An Antibody Fv on an ABM Domain-Containing Protein: A Case Study in Side-Chain Changes

The target was an ABM domain-containing protein from Gammaproteobacteria, and the binder was an antibody Fv made of a heavy chain (HC) and a light chain (LC).

Target sequence: MAILELVTFKLAAGISNTEFLAENEKLNNWVKSQPGFEYRALAQAEDGSWTDTVFWQNMENASAAQQSFGEEPSLQGMMKVIDMESVKVDHQQIHTMQAPA

Starting binder, HC and LC: VH: QVQLVQSGAEVKKPGSSVKVSCKASGGTLSKHWIGWVRQAPGQGLEWVGSVFPSSGATNYARKFQGRVTITADKSSNIAYMELTSLRFEDTAVYYCARLERNELKGTLKLPSLYIDVWGQGTTVTVSS VL: QSALTQPPSASGSPGQSVTISCTGTYNDIGNNNYVSWYQQHAGKVPKLMIFEDSKRPSGVPDRFSGSKSGNTASLTVSGLQAEDEADYYCSSSNAYFNIQVFGGGTKLTVL

Residues are numbered sequentially along each chain. All structures and binding effects described here were computed; none was measured.

The first mutant changed A to M at position 57 of the HC, in CDR-H2, and N to Q at position 32 of the LC, in CDR-L1. Together these changes likely made the binder tighter than the starting design. A57 had touched only target E71, whereas M57 reached G70, E71, E72, L75, Q76 and M79. N32 had hydrogen-bonded to the backbone of target V89; Q32 bonded instead to D90 and to the backbone of H91. The longer, nonpolar methionine probably helped by covering more surface, though the two changes were not separated. Both were carried into the new template.

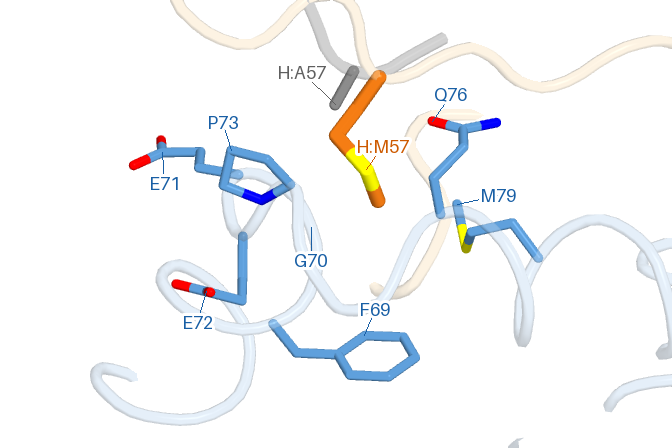
A to M at position 57 of the HC, with the old side chain in gray, the new one in orange and target residues including E71, Q76 and M79 in blue. In every panel, a dashed line is a polar contact in that particular model; the description keeps to bonds found in a majority of the models.

The next mutant changed M to V at position 57 of the HC and Q to Y at position 32 of the LC. For binding to the target, the pair was predicted to be harmful. V57 kept contact only with target E71 and M79, and Y32 had only slight contact with V89 and D90, without the hydrogen bonds of Q32. Valine is shorter than methionine, which may explain the smaller footprint. Either change could have carried the loss, and the template stayed as it was.

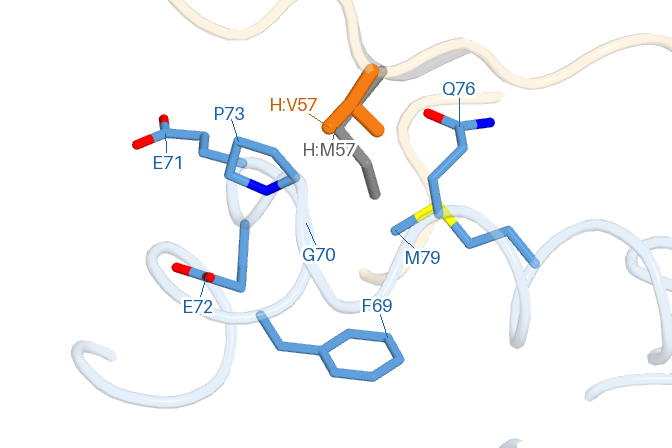
M to V at position 57 of the HC, near target residues G70, E71, E72, Q76 and M79.

Two HC changes followed: W to H at position 33, in CDR-H1, and T to R at position 58, in CDR-H2. When they were introduced into the template, predicted binding to the target improved. The contacts do not readily show why. W33 had rested against target G70, while H33 made only light contact with G70 and E71. T58 had hydrogen-bonded to Q76 through both its backbone and its side chain, and R58 kept only the backbone bond. Nearby, N59 of the HC gained contact with target M79, but A95 of the LC lost a backbone hydrogen bond to Q66. H33 and R58 both entered the template.

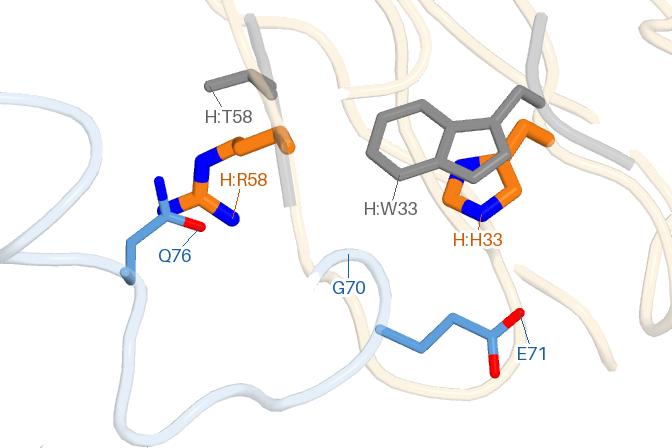
W to H at position 33 and T to R at position 58 of the HC, with target residues G70, E71 and Q76.

Another mutant changed M to L at position 57 of the HC and P to L at position 111 of the HC, in CDR-H3. It was likely neither a tighter nor a looser binder than the template. L57 still covered target G70, E71, E72, Q76 and M79, which fits leucine being nonpolar and close to methionine in size. P111 had only grazed Q66; L111 lay against Q66 and Q67 and made a backbone hydrogen bond to Q66. Against these gains, Q32 of the LC lost its contacts with D90. Neither change was carried forward.

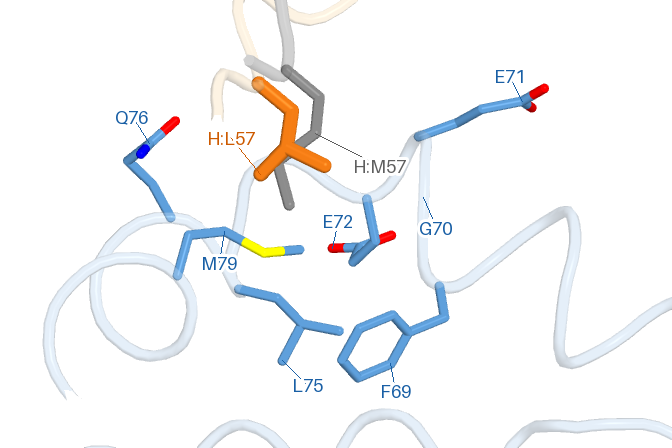
M to L at position 57 of the HC, beside target residues G70, E71, E72, L75, Q76 and M79.

The HC then received S to I at position 55, in CDR-H2, and T to I at position 107, in CDR-H3. For binding to the target, this pair was predicted to be strongly harmful. S55 had hydrogen-bonded to the backbone of target E71 and rested against P73. I55 still touched both residues, but its hydrocarbon side chain could not form the hydrogen bond, a likely contributor to the loss. Position 107 made only slight contact before and after, moving from M59 to Q93. A new salt bridge between R101 of the HC and target E71 did not rescue the design, and the template was kept.

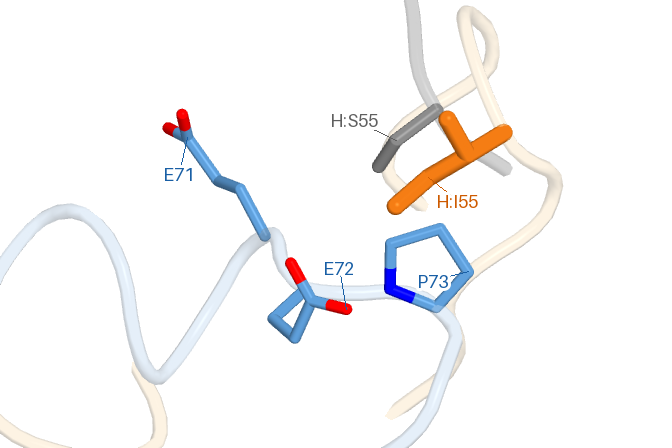
S to I at position 55 of the HC, near target residues E71, E72 and P73.

In the following mutant, R became N at position 101 of the HC, in CDR-H3, and Y became E at position 96 of the LC, in CDR-L3. When these were introduced into the template, predicted binding was greatly weakened, and the model no longer placed the binder reliably enough for its new contacts to be read. Before the change, R101 lay along target Q67, while Y96 hydrogen-bonded to E5 and lay against Q66, F69 and V89. A negatively charged glutamate near target E5 would probably be unwelcome, but the share owed to R101N is unknown. Neither change was kept.

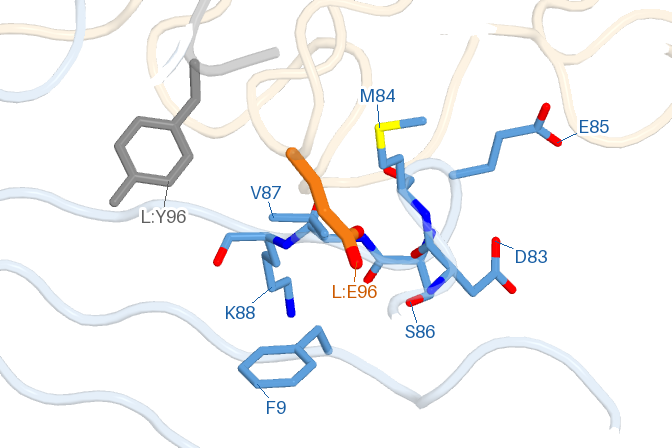
Y to E at position 96 of the LC, with the mutant laid onto the earlier design's pose near target residues M84, E85, V87 and K88.

S to A at position 55 and R to E at position 101, both in the HC, came next. The combination likely made a far looser binder than the template, again without a dependable pose. Alanine is close to serine in size but cannot make the side-chain hydrogen bond that S55 made to the backbone of target E71. Glutamate also reversed the charge at position 101, where R101 had lain along Q67. Either loss might matter, and the pair cannot divide the blame. The template was unchanged.

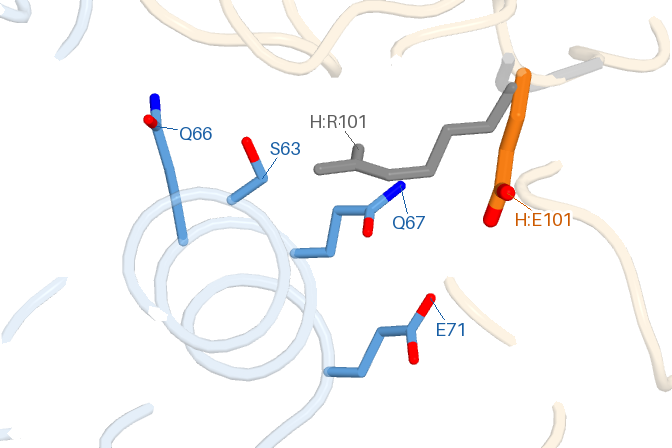
R to E at position 101 of the HC, with target residues S63, Q66, Q67 and E71.

Another HC pair changed R to Y at position 58 and R to K at position 101. For binding to the target, it was predicted to be inconsequential. Y58 kept the backbone hydrogen bond to target Q76 and added side-chain contact with the same residue. K101 exchanged the contact with Q67 for a salt bridge with E71, as its positive charge allows. Around them, L108 of the HC moved from H91 to M59, and N59 lost contact with M79. These gains and losses may have offset one another. The template kept R at both positions.

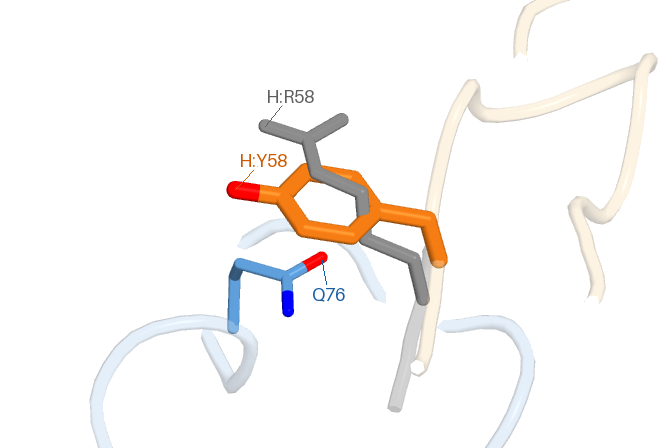
R to Y at position 58 of the HC, beside target residue Q76.

The next mutant combined S to W at position 55 of the HC with Y to F at position 96 of the LC. When the two were introduced into the template, predicted binding to the target was greatly weakened, and no trustworthy arrangement of the interface emerged. Tryptophan is much larger than serine and may not have fitted in the space beside target E71 and P73. Phenylalanine keeps the aromatic ring of Y96 but cannot make its side-chain hydrogen bond to E5. The separate effects remain unknown, and both changes were dropped.

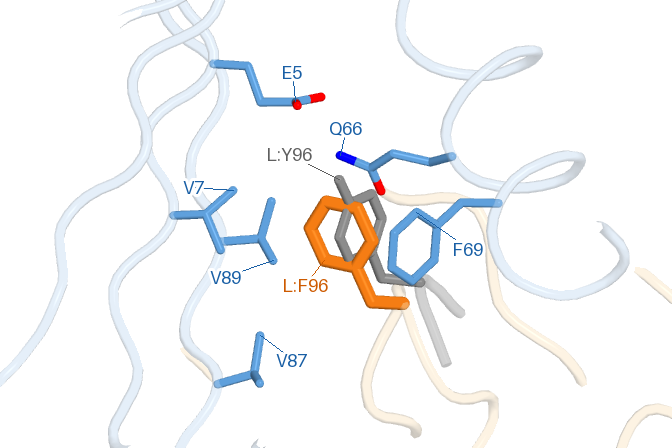
Y to F at position 96 of the LC, near target residues E5, V7, Q66, F69, V87 and V89.

In the HC, G then became F at position 56, in CDR-H2, and R became N at position 101. This mutant was likely a far looser binder than the template. G56 had only brushed target Q76, whereas F56 lay against P73 and Q76. That gain came with losses next door: S55 gave up its hydrogen bond to the backbone of E71 and its contact with P73, and F52 lost contact with E71. N101 made no lasting contact. The bulky F56 may have displaced its neighbors, though N101 could also have contributed. The template stood.

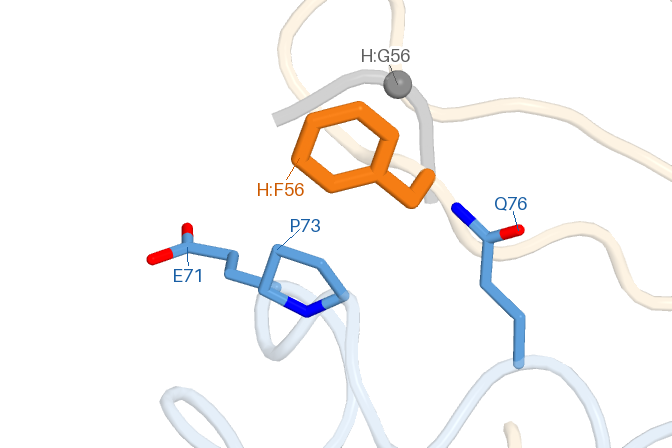
G to F at position 56 of the HC, with target residues E71, P73 and Q76.

Two CDR-H3 changes were paired next: R to F at position 101 and L to N at position 108 of the HC. For binding to the target, they were predicted to be inconsequential. F101 stayed against target Q67, as R101 had. N108 gave up the contacts of L108 with H91 and Q92 for slight contact with M59. Elsewhere, H33 of the HC gained a hydrogen bond to E71, while N59 lost M79 and M84. The level result suggests that a positive charge at position 101 was not essential, at least alongside N108. Neither change was adopted.

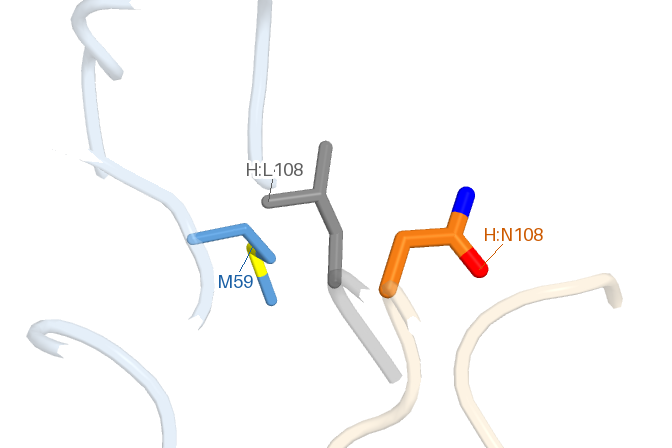
L to N at position 108 of the HC, with the old binder laid onto the new pose near target residue M59.

S to I at position 55 returned, this time with L to S at position 110 of the HC, in CDR-H3. When the pair was introduced into the template, predicted binding was greatly weakened. I55 touched target E71, E72 and P73 and made a backbone hydrogen bond to Q76, but the side-chain hydrogen bond to the backbone of E71 was gone. S110 exchanged the nonpolar contact of L110 with V89 for a hydrogen bond to H91. Loss of the serine's polar group is again a plausible cause, but the effect of L110S is not isolated. The template remained unchanged.

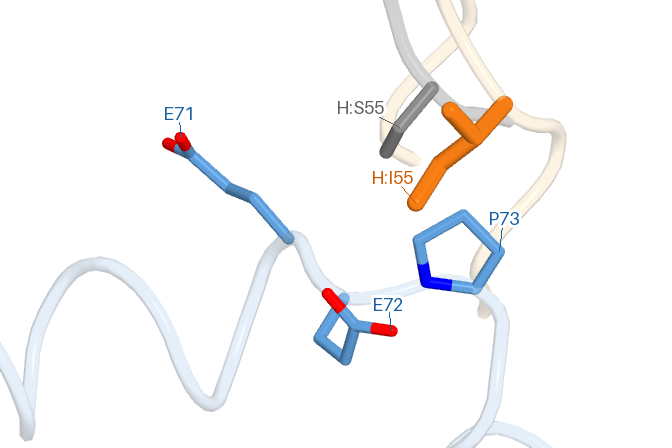
S to I at position 55 of the HC, from the mutant that also changed position 110, near target residues E71, E72 and P73.

Attention then passed to CDR-L3 of the LC, with A to G at position 95 and N to Y at position 98. The double mutant was likely a looser binder than the template. Position 95 had no lasting contact with the target before or after. N98 had only grazed target G70, and Y98 settled against it. Meanwhile, neighboring Y96 lost its contact with F69. That disturbance may have outweighed the new tyrosine's contact, but which change caused it is unclear. Both were set aside.

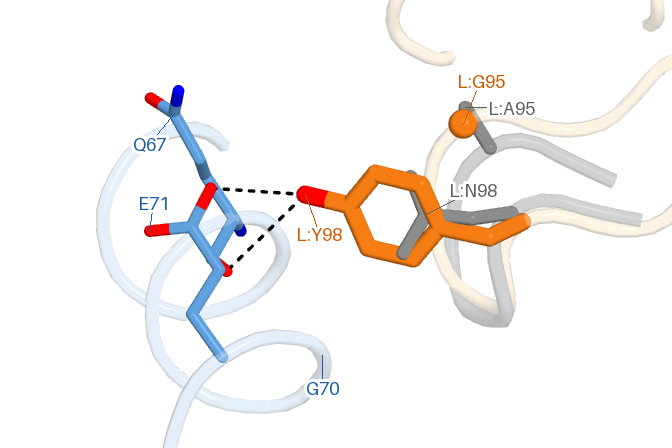
A to G at position 95 and N to Y at position 98 of the LC, near target residues Q67, G70 and E71.

A further mutant paired E to D at position 103 of the HC, in CDR-H3, with Y to D at position 26 of the LC, in CDR-L1. For binding to the target, the changes were predicted to be inconsequential. E103 had rested against target S63; the shorter D103 only skimmed S63 and Q67. Y26 had touched D90 lightly, and D26 made no lasting contact. R101 of the HC gained hydrogen bonds to Q66 and to the backbone of S63, while R62 lost a backbone hydrogen bond to E85. Such exchanges could account for the level result. The template did not change.

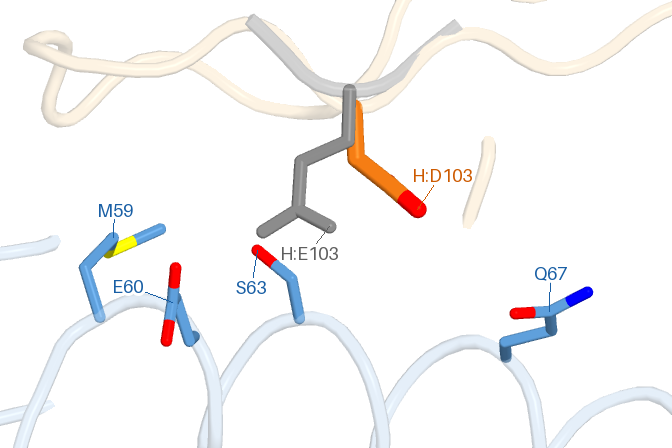
E to D at position 103 of the HC, beside target residues M59, E60, S63 and Q67.

The HC next took F to A at position 52, in CDR-H2, and K to I at position 105, in CDR-H3. When these were introduced into the template, predicted binding to the target was greatly weakened. F52 had lain against target E71, and the much smaller A52 scarcely met it. K105 had made only slight contact with E60, and I105 made none that lasted. H33 gained a hydrogen bond to E71, but this did not compensate. Loss of the large aromatic side chain is the likelier cause, though the pair does not prove it. F52 and K105 stayed in the template.

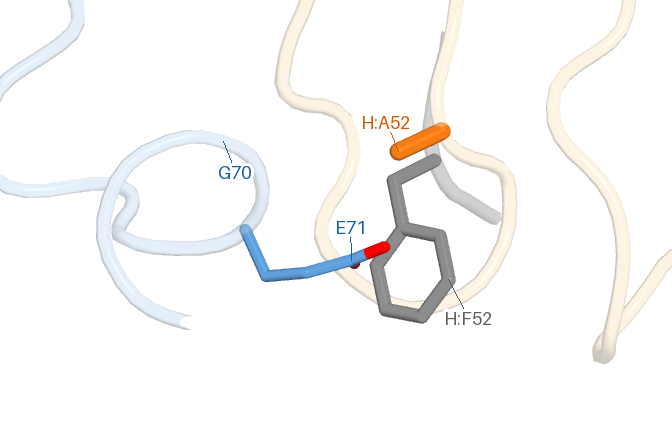
F to A at position 52 of the HC, near target residues G70 and E71.

The following mutant changed E to N at position 103 of the HC and N to I at position 94 of the LC, in CDR-L3. Together they likely made the binder tighter than the template. N103 kept the contact of E103 with target S63 and added a hydrogen bond to Q67, a reasonable match between two polar, uncharged side chains. I94 moved from slight contact with V87 to firmer contact with E85. P111 of the HC also gained contact with S63 and Q66, while R62 lost a backbone hydrogen bond to E85. The credit cannot be divided. N103 and I94 joined the template.

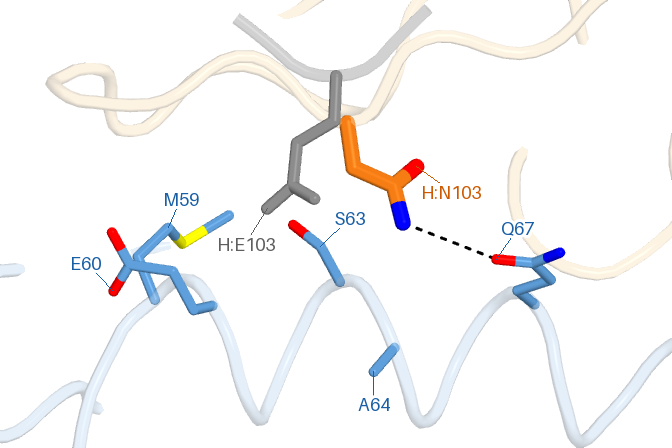
E to N at position 103 of the HC, with target residues M59, E60, S63, A64 and Q67.

Two more CDR-L3 changes were then made in the LC: F to M at position 97 and I to W at position 99. For binding to the target, they were predicted to be harmful. F97 had touched F69, M79, I82, M84 and V87 of the target; M97 kept only M79 and M84. W99 held the contact of I99 with M84 and added E85, but I94 lost its own contact with E85. Replacing the broad aromatic ring of F97 probably cost nonpolar contact, although W99 may have contributed. The template kept F97 and I99.

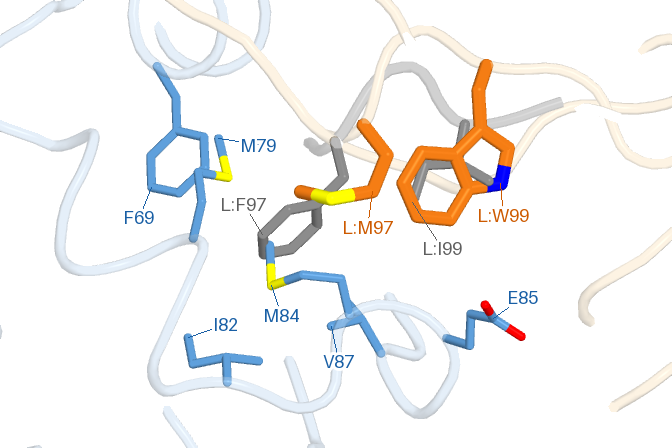
F to M at position 97 and I to W at position 99 of the LC, near target residues F69, M79, I82, M84, E85 and V87.

The next mutant changed P to S at position 111 of the HC and D to L at position 28 of the LC, in CDR-L1. When they were introduced into the template, predicted binding to the target improved. The direct contacts do not explain this: S111 touched target S63 and Q66 more lightly than P111 had, and position 28 made no lasting contact before or after. Elsewhere, N27 of the LC gained a hydrogen bond to the backbone of V87 and Q32 gained contact with H91, while N59 of the HC lost M84 and Y96 of the LC lost a backbone hydrogen bond to Q66. S111 and L28 were both carried forward.

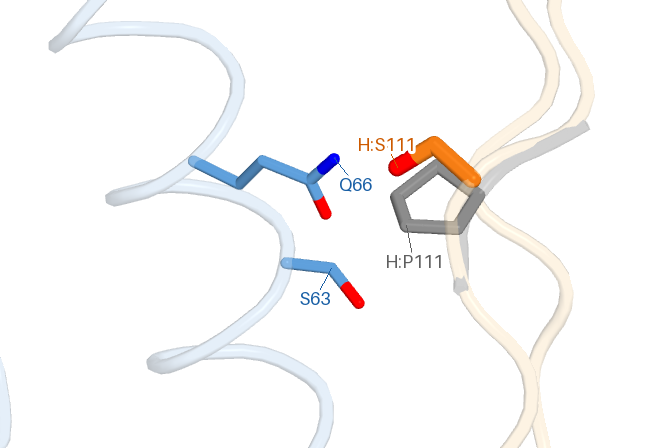
P to S at position 111 of the HC, beside target residues S63 and Q66.

That mutant was the best design overall, and it was predicted to bind far better than the starting one. It differed by H33, M57, R58, N103 and S111 in the HC and by L28, Q32 and I94 in the LC.

Final binder, HC and LC: VH: QVQLVQSGAEVKKPGSSVKVSCKASGGTLSKHHIGWVRQAPGQGLEWVGSVFPSSGMRNYARKFQGRVTITADKSSNIAYMELTSLRFEDTAVYYCARLERNNLKGTLKLSSLYIDVWGQGTTVTVSS VL: QSALTQPPSASGSPGQSVTISCTGTYNLIGNQNYVSWYQQHAGKVPKLMIFEDSKRPSGVPDRFSGSKSGNTASLTVSGLQAEDEADYYCSSSIAYFNIQVFGGGTKLTVL

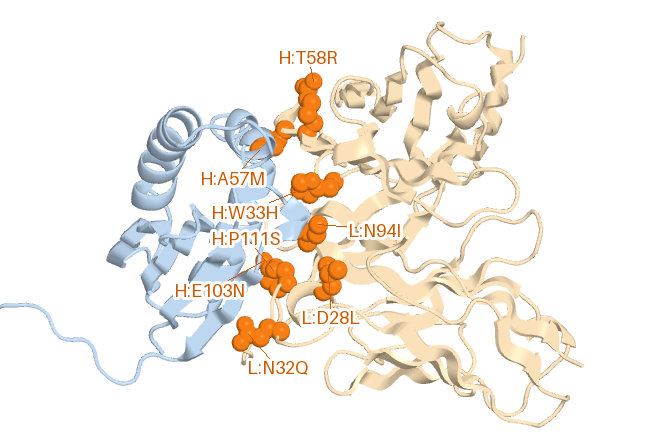
The whole final complex, with the target in pale blue, the binder in pale orange and the side chains that differ from the start shown as orange spheres.

On the HC side, the predictions favor a compact CDR-H2 arranged around target E71 and P73. Position 55 appears to want serine, small and able to hydrogen-bond to the backbone of E71: every mutant carrying I, A or W there was far worse, though each also had a second change. Phenylalanine is favored at position 52 and glycine at 56, each on the evidence of a single paired mutant. Position 57 seems to want a sizable, flexible nonpolar side chain that can spread from G70 to M79. Methionine and leucine served, while valine appeared in a worse pair.

In CDR-H3, position 101 tolerated R, K or F, but N and E occurred only in far worse pairs, so both are best avoided there. Asparagine is a sensible choice at 103, facing S63 and Q67. Leucine at 110 lies against V89, but its importance was not isolated. R62, which forms salt bridges with target D83 and E85, was never varied; keeping it is prudent rather than tested.

On the LC side, the predictions favor aromatic residues at 96 and 97 against the nonpolar surface around F69, M79, M84, V87 and V89. Position 96 seems to want tyrosine, which also hydrogen-bonds to E5, although both of its replacements came with other potentially damaging changes. Glutamine is favored at 32 for its hydrogen bonds near D90 and H91, and isoleucine at 94 accompanied an improvement.

Overall, the predictions favor nonpolar side chains over the methionine-rich surface, small or polar ones where the target's backbone or S63 and Q67 can be met, and caution with added negative charge near E5 and E71. They also advise against filling every gap: F56 and Y98 both gained contacts of their own in mutants that lost contacts nearby and were predicted to bind less well.